User: My target is a DUF2283 domain-containing protein from unclassified Mesotoga.

Target sequence: MKTTIDGYNIIYDDYSDVLYVKERGKISDRGKPFEDDFIILRRNSQTGETVGLTLIDFCKLYRSNYFNDKKLPSPFSIALIDKIASRLDRGK

Starting minibinder, 71 residues: SDLSDSEIMSIAMAIVVRLLENTVFKSLEEAENAAVEEFKKSGPSARDIEKFRDAAIKVVRAFHDPWAEQQ

Folding the sequences together gives this model.
């Protein structure tokens, strides 16, 4: 599934259950693990800016409330994750 | 006995990050296979190898830029 929510470009790979999130118009060319092994920060290597997230096992872990207590870097938040999950649910 | 899903993912992340720091791969599949071969060196069970392969695929793809394929 490919969509846009609140100025973020969203790709969900239902084969691998991987969610990709990137700020629209930003360059994402590097990944960096965040605190645990299911969240990767997407970065612009030229600026060092975090411009997105990749969430591994997204639907599986979302159903278990895995992301609720994660301190994601601004501007990323659980509110954005909830909106994405709601949009994916409508496709069921 | 067998490794947990969390332990498998932790190992996959460590191996893939190290491989990507040290090697430029021609394809995602090449990186995935290299990660599996590195994991096999520790002598894991066949079941753990299958679980690792699935995790390595996810991790390698997670570092990939999926928007580049839309050009």
């Amino acid at each position: 599934m490919k969509t846009t929510i609140d100025g973020y470009n969203i790709i969900y790979d239902d084969y691998s259950d991987v969610l990709y999130v990137k700020e629209r118009g930003k360059i994402s060319d590097r990944g960096k693990p965040f605190e645990d092994d299911f969240i990767i920060l997407r970065r612009n290597s030229q600026t060092g800016e975090t411009v997105g997230l990749t969430l591994i096992d997204f639907c599986k872990l979302y159903r278990s409330n895995y992301f609720n207590d994660k301190k994601l870097p601004s501007p990323f938040s659980i509110a954005l994750i909830d909106k994405i999950a709601s949009r994916l649910d409508r496709g069921k | 006995s067998d490794l947990s899903d969390s332990e498998i993912m932790s190992i996959a992340m460590a191996i893939v990050v190290r491989l990507l720091e040290n090697t430029v791969f021609k394809s995602l599949e090449e990186a995935e296979n290299a990660a599996v071969e590195e994991f096999k060196k520790s002598g894991p069970s066949a079941r753990d190898i299958e679980k690792f392969r699935d995790a390595a695929i996810k991790v390698v793809r997670a570092f990939h830029d999926p928007w580049a394929e839309q050009q």

What site does the binder cover?

Advisor: A patch of strands and neighboring loops, mixing hydrophobic and charged side chains. The binder meets it with helix 1, helix 3 and the tail loop that follows. Every structure and binding outcome here is a computational prediction, not a measurement.

User: Binder Phe63 to Ala: good idea or bad idea for binding?

Advisor: Bad idea; predicted binding drops. Phe63, in helix 3, rests against target Gly31, Pro33 and Ile40. With Ala the binder has no reliable placement, probably because a methyl cannot fill the ring's space.

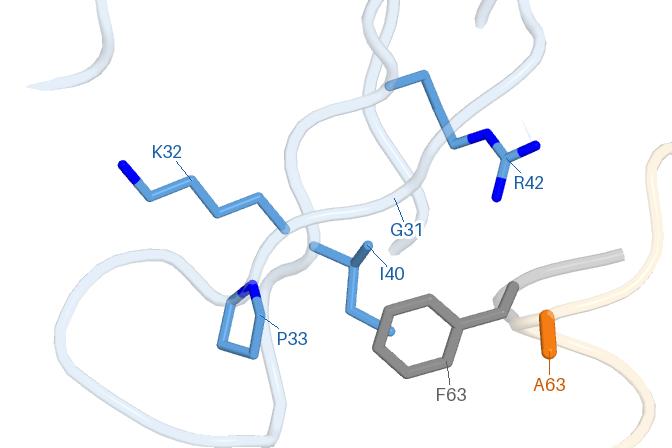
Phe63 to Ala near target Gly31, Pro33 and Ile40, with the old side chain gray, the new one orange and target residues blue. Each close-up shows one of several predicted models, with close polar atoms joined by dashes; some don't hold up in repeat predictions, and the text doesn't count them.

User: Is Pro66 to Gln likely to make the binder stickier?

Advisor: No, likely less sticky. This tail proline lies against target Ile11 and Tyr20, and the pose becomes uncertain without it. Its ring may supply both hydrophobic contact and stiffness.

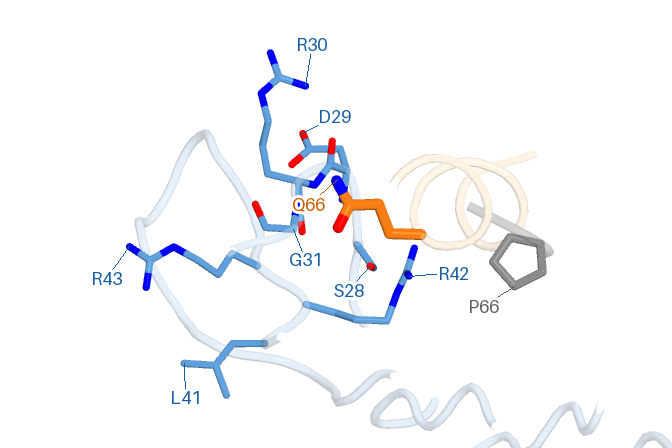
Pro66 to Gln, overlaid on the earlier pose, near target Ser28, Asp29 and Arg42.

User: Would swapping the starting design for the Ala62 to Gly variant improve our hit?

Advisor: Yes, a predicted improvement, and it becomes the current lead. This helix 3 position gives up packing against target Thr54 and Ile56 but keeps its backbone hydrogen bonds to Arg42 and Thr54. Losing the methyl may ease a tight fit.

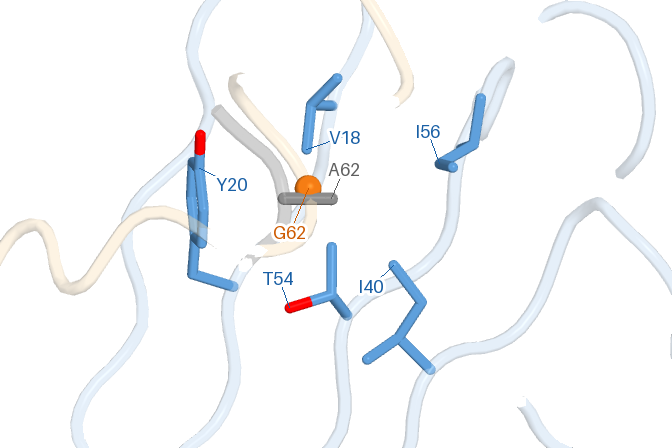
Ala62 to Gly near target Ile40, Thr54 and Ile56.

User: Met9 to Gln with Gly62 to Arg: good idea or bad?

Advisor: Bad; predicted binding drops sharply. Met9, in helix 1, touches target Asp37 and Phe38 in the current lead, but the variant has no dependable pose. Crowding by Arg is plausible, though this step cannot separate the edits.

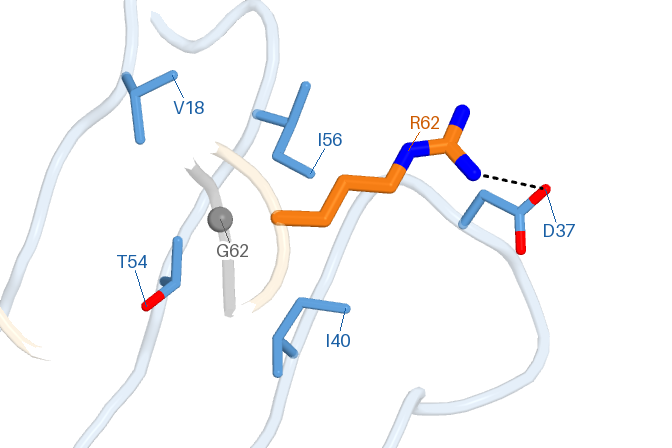
Gly62 to Arg near target Val18, Thr54 and Ile56.

User: Is Phe63 to Gln with Gln70 to Phe likely to be stickier?

Advisor: No, likely far less sticky. Gln63 only grazes target Ile40 and Arg42, while tail position 70 goes from brushing target Lys2 to no lasting contact. Gly62's hydrogen bonds and Met9's contact with target Asp37 also vanish. The lost ring at 63 is the likelier culprit, given the Ala result.

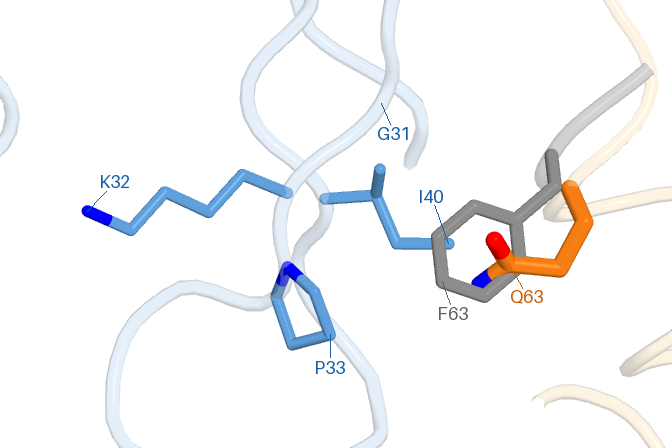
Phe63 to Gln near target Gly31, Pro33 and Ile40.

User: Would Met9 to Gln with Ser10 to Lys improve on the current lead?

Advisor: Yes, a computed improvement, and both edits carry forward. Gln9 still touches target Asp37 and Phe38 and adds a hydrogen bond to Asp37's backbone. Lys10 leans on Asp37 where Ser made a hydrogen bond, and binder Lys58 gains contact with target Val18. Either edit could be responsible.

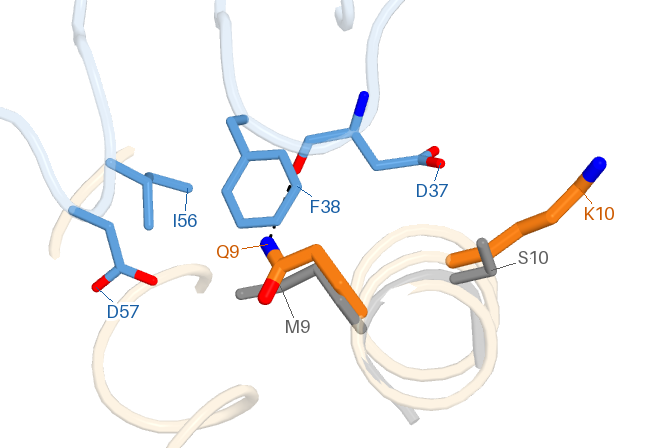
Met9 to Gln and Ser10 to Lys near target Asp37 and Phe38.

User: Gly62 to Tyr with Pro66 to Thr: good idea or bad?

Advisor: Bad; modelled binding falls steeply, and no trustworthy pose emerges. The pair adds bulk where the backbone bonds to target Arg42 and Thr54, and removes the proline facing target Ile11 and Tyr20. Both may hurt.

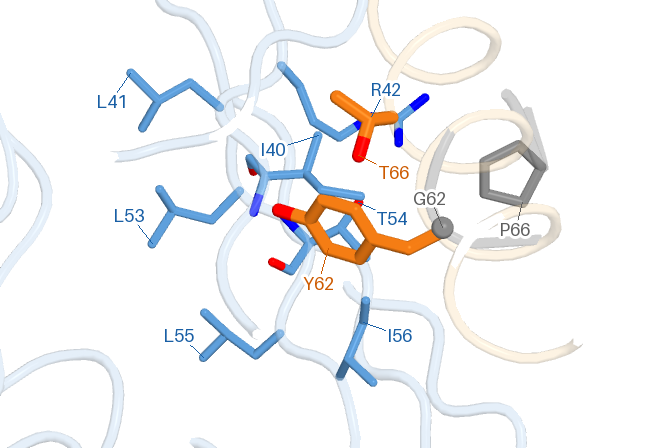
Gly62 to Tyr and Pro66 to Thr, overlaid on the earlier pose, near target Arg42, Thr54 and Ile56.

User: Is Asp65 to Asn likely to make it stickier?

Advisor: No, likely unchanged, so the current lead stays. In the tail, Asp65 only skims target Ser28 and Arg42. Asn can donate a hydrogen bond and makes one to Ser28's backbone, without evident benefit.

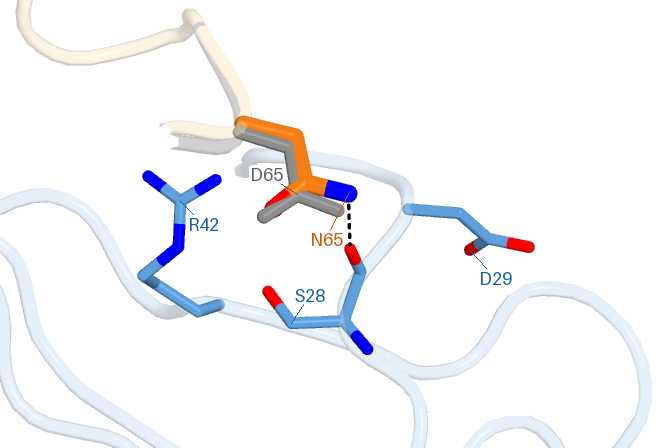
Asp65 to Asn near target Ser28, Asp29 and Arg42.

User: Would switching to the Met13 to His variant improve our hit?

Advisor: No, a large predicted setback. Met13, in helix 1, nestles against target Pro33, Asp37 and Ile40, and His no longer reaches Ile40. Binder Gln9 and Lys58 also lose packing against target Asp37 and Val18, respectively. A flexible hydrophobic chain seems to fit better than a polar ring.

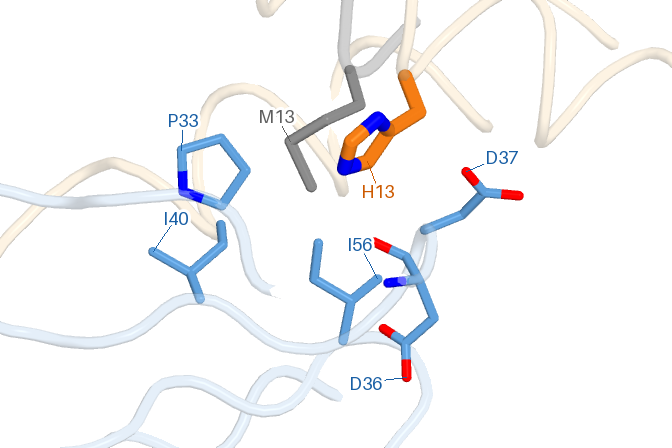
Met13 to His near target Pro33, Asp37 and Ile40.

User: Gly62 to His: good idea or bad?

Advisor: Bad; predicted binding plunges, with no reliable pose. This single edit supports the inference that a bulky side chain has no room where the backbone meets target Arg42 and Thr54.

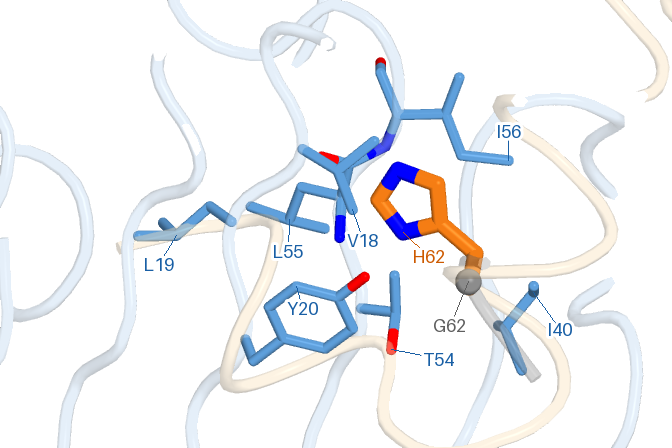
Gly62 to His, overlaid on the earlier pose, near target Val18, Tyr20 and Thr54.

User: Is Lys58 to Arg with Gly62 to Lys likely to be stickier?

Advisor: No, likely much less sticky. Lys58, in helix 3, lies along target Ser16, Val18 and Ile56 and forms a salt bridge with Asp57. The variant cannot be placed with confidence. Arg keeps the charge, so bulk at 62 is the stronger suspect, but Arg58 is untested alone.

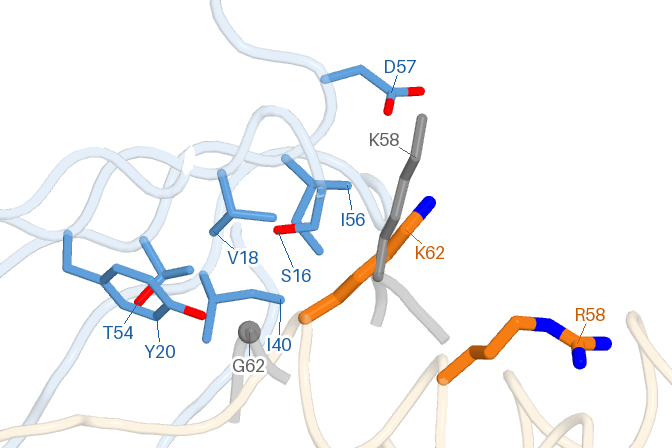
Lys58 to Arg and Gly62 to Lys near target Val18, Thr54 and Asp57.

User: Would Lys10 to Phe improve on the current lead?

Advisor: No, it is predicted to be a lateral change, and Lys stays. Both side chains rest on target Asp37, suggesting that positive charge is not essential here.

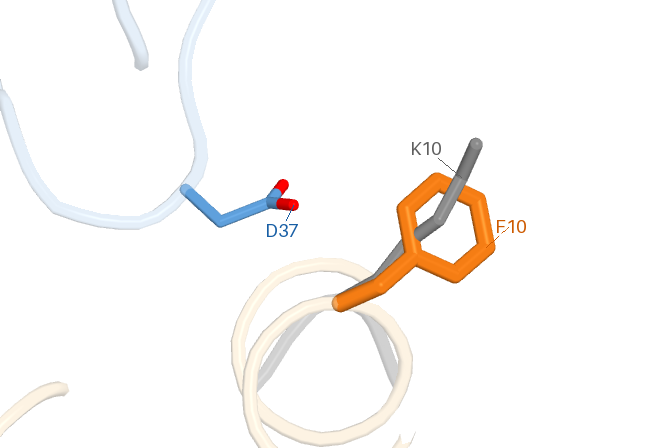
Lys10 to Phe beside target Asp37.

User: Trp67 to His: good idea or bad?

Advisor: Bad; expected binding drops. This tail Trp spreads across target Asn9, Ile10, Ile11, Tyr20, Val21 and Lys22. His loses Ile10, though it hydrogen bonds to Asn9's backbone and binder Phe63 picks up target Lys32. The broader ring's surface seems worth more than those gains.

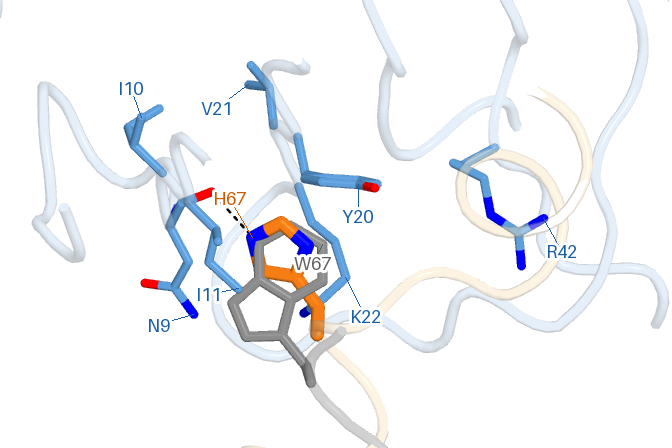
Trp67 to His near target Asn9, Ile10, Ile11 and Tyr20.

User: Is Ala46 to Glu with Trp67 to Tyr likely to be stickier?

Advisor: No, likely less sticky. Position 46, in helix 3, makes no stable target contact either way. Tyr67 hydrogen bonds to the backbones of target Asn9 and Tyr20 but loses Ile10 and Val21. Binder Asp65 gains a salt bridge to target Arg42, while binder Lys58 leaves target Val18. Reduced ring coverage may explain it, though Glu46 could contribute.

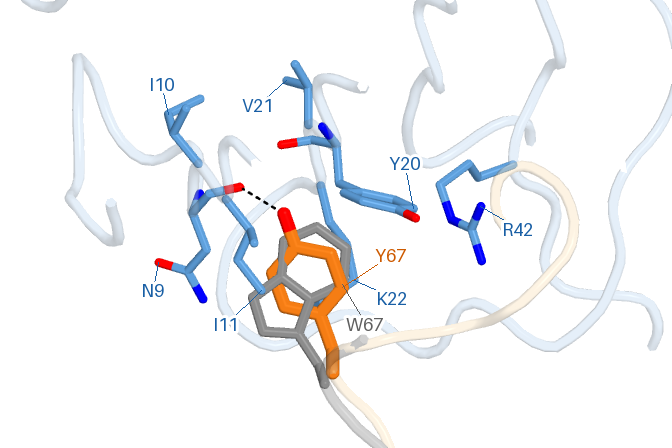
Trp67 to Tyr near target Asn9, Ile10, Tyr20 and Val21.

User: Would Asp65 to Asn with Gln70 to Glu improve our hit?

Advisor: Yes, a predicted improvement, making this the current lead. Gln70 has no steady partner, whereas Glu70 forms a salt bridge with target Lys2. Binder Asn65 and Gln71 both hydrogen bond to target Ser28's backbone, and Gln71 settles against target Ile27. Since Asn65 alone changes little, Glu70 probably matters, by itself or in combination.

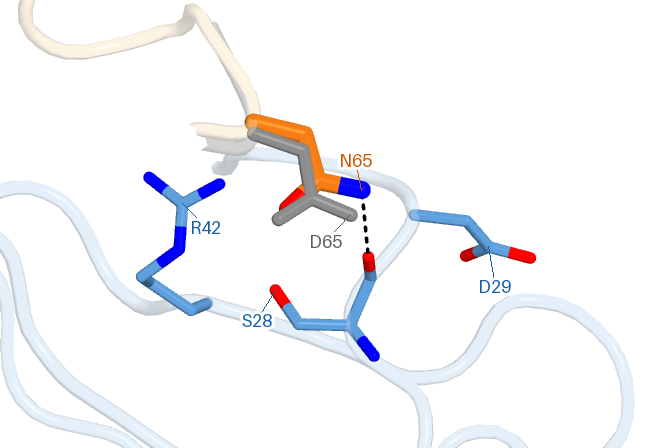
Asp65 to Asn beside target Ser28, Asp29 and Arg42.

User: Met13 to Gln with Phe63 to Gly: good idea or bad?

Advisor: Bad; computed binding drops a long way. Both positions lose their hold on target Pro33 and Ile40: Gln13 has no lasting contact, and Gly63 merely brushes target Arg42. Binder Gln9 and Lys10 lose contacts around target Asp37 and Phe38 too, suggesting that the hydrophobic pair helps seat helix 1.

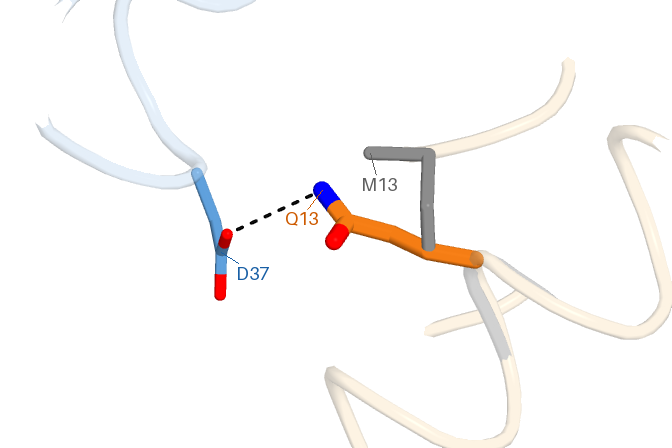
Met13 to Gln near target Asp37, with the old binder overlaid on the new pose.

User: Is Glu7 to Gln likely to make it stickier?

Advisor: No, likely unchanged, so Glu stays. Neither residue at this helix 1 position steadily touches the target, which may be why its charge matters little.

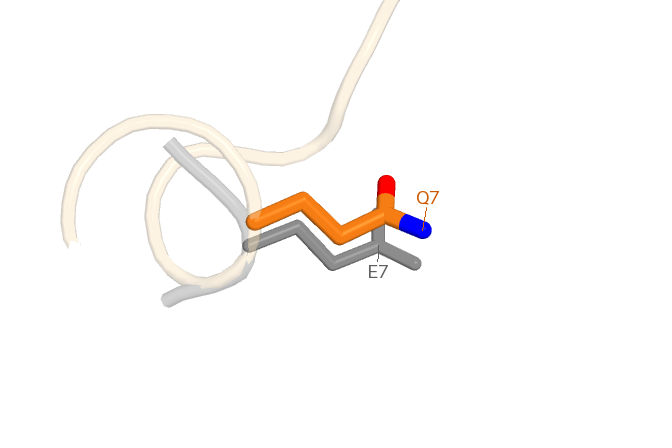
Glu7 to Gln, with no target residue close enough to draw.

User: Would Gln9 to Lys with Gln71 to Glu improve on the current lead?

Advisor: No, a predicted setback. Lys9 and Glu71 gain salt bridges to target Asp57 and Lys22, respectively, Glu71 adds a hydrogen bond to target Ser28, and binder Trp67 regains target Ile10. But position 9 loses its bond to target Asp37's backbone, and binder Lys10, Met13 and Gly62 lose their respective contacts with target Asp37, Ile40 and Arg42. Those losses may outweigh the gains, though neither edit is isolated.

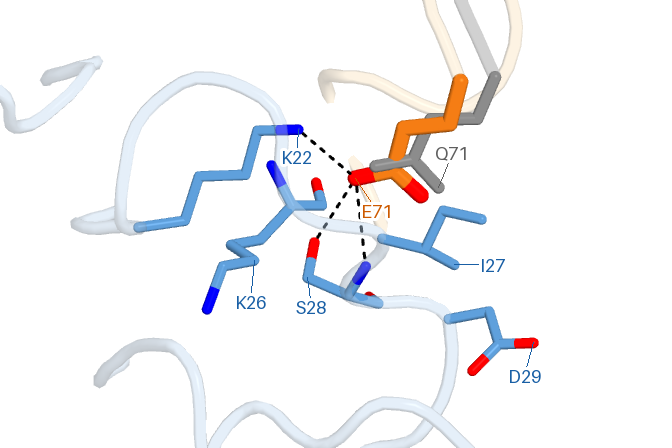
Gln71 to Glu near target Lys22, Ile27 and Ser28.

User: Which design comes out best?

Advisor: The one combining Met9 to Gln, Ser10 to Lys, Ala62 to Gly, Asp65 to Asn and Gln70 to Glu. It is predicted to bind far better than the start, with a confidently modelled interface.

Final sequence: SDLSDSEIQKIAMAIVVRLLENTVFKSLEEAENAAVEEFKKSGPSARDIEKFRDAAIKVVRGFHNPWAEEQ

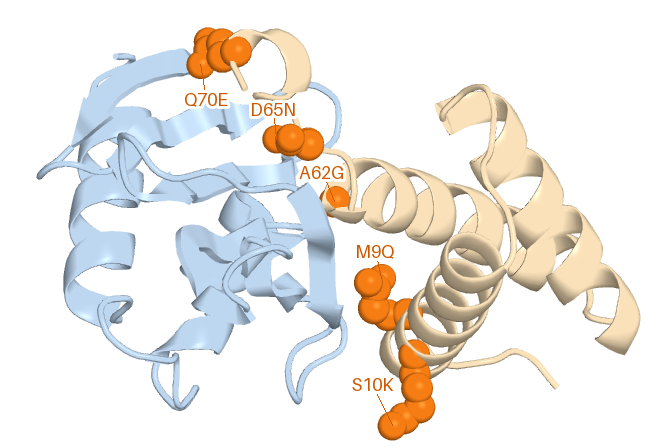
The final complex, with the target pale blue, the binder pale orange and side chains that differ from the start as orange spheres.

User: What does this target want from a binder?

Advisor: The predictions favor hydrophobic anchors: Met13 and Phe63 against target Pro33 and Ile40, and Pro66 and Trp67 against target Ile11 and Tyr20. They favor Gly at binder position 62, whose backbone bonds to target Arg42 and Thr54.

Around that core, the preferred design uses polar side chains: Gln9 and Asn65 for the backbones of target Asp37 and Ser28, and Lys58 and Glu70 for the opposite charges of target Asp57 and Lys2. Binder positions 7 and 10 look more tolerant.

The predictions argue against bulk at 62, against smaller or more polar anchors, and against adding hydrogen bonds or salt bridges at the expense of the core's packing.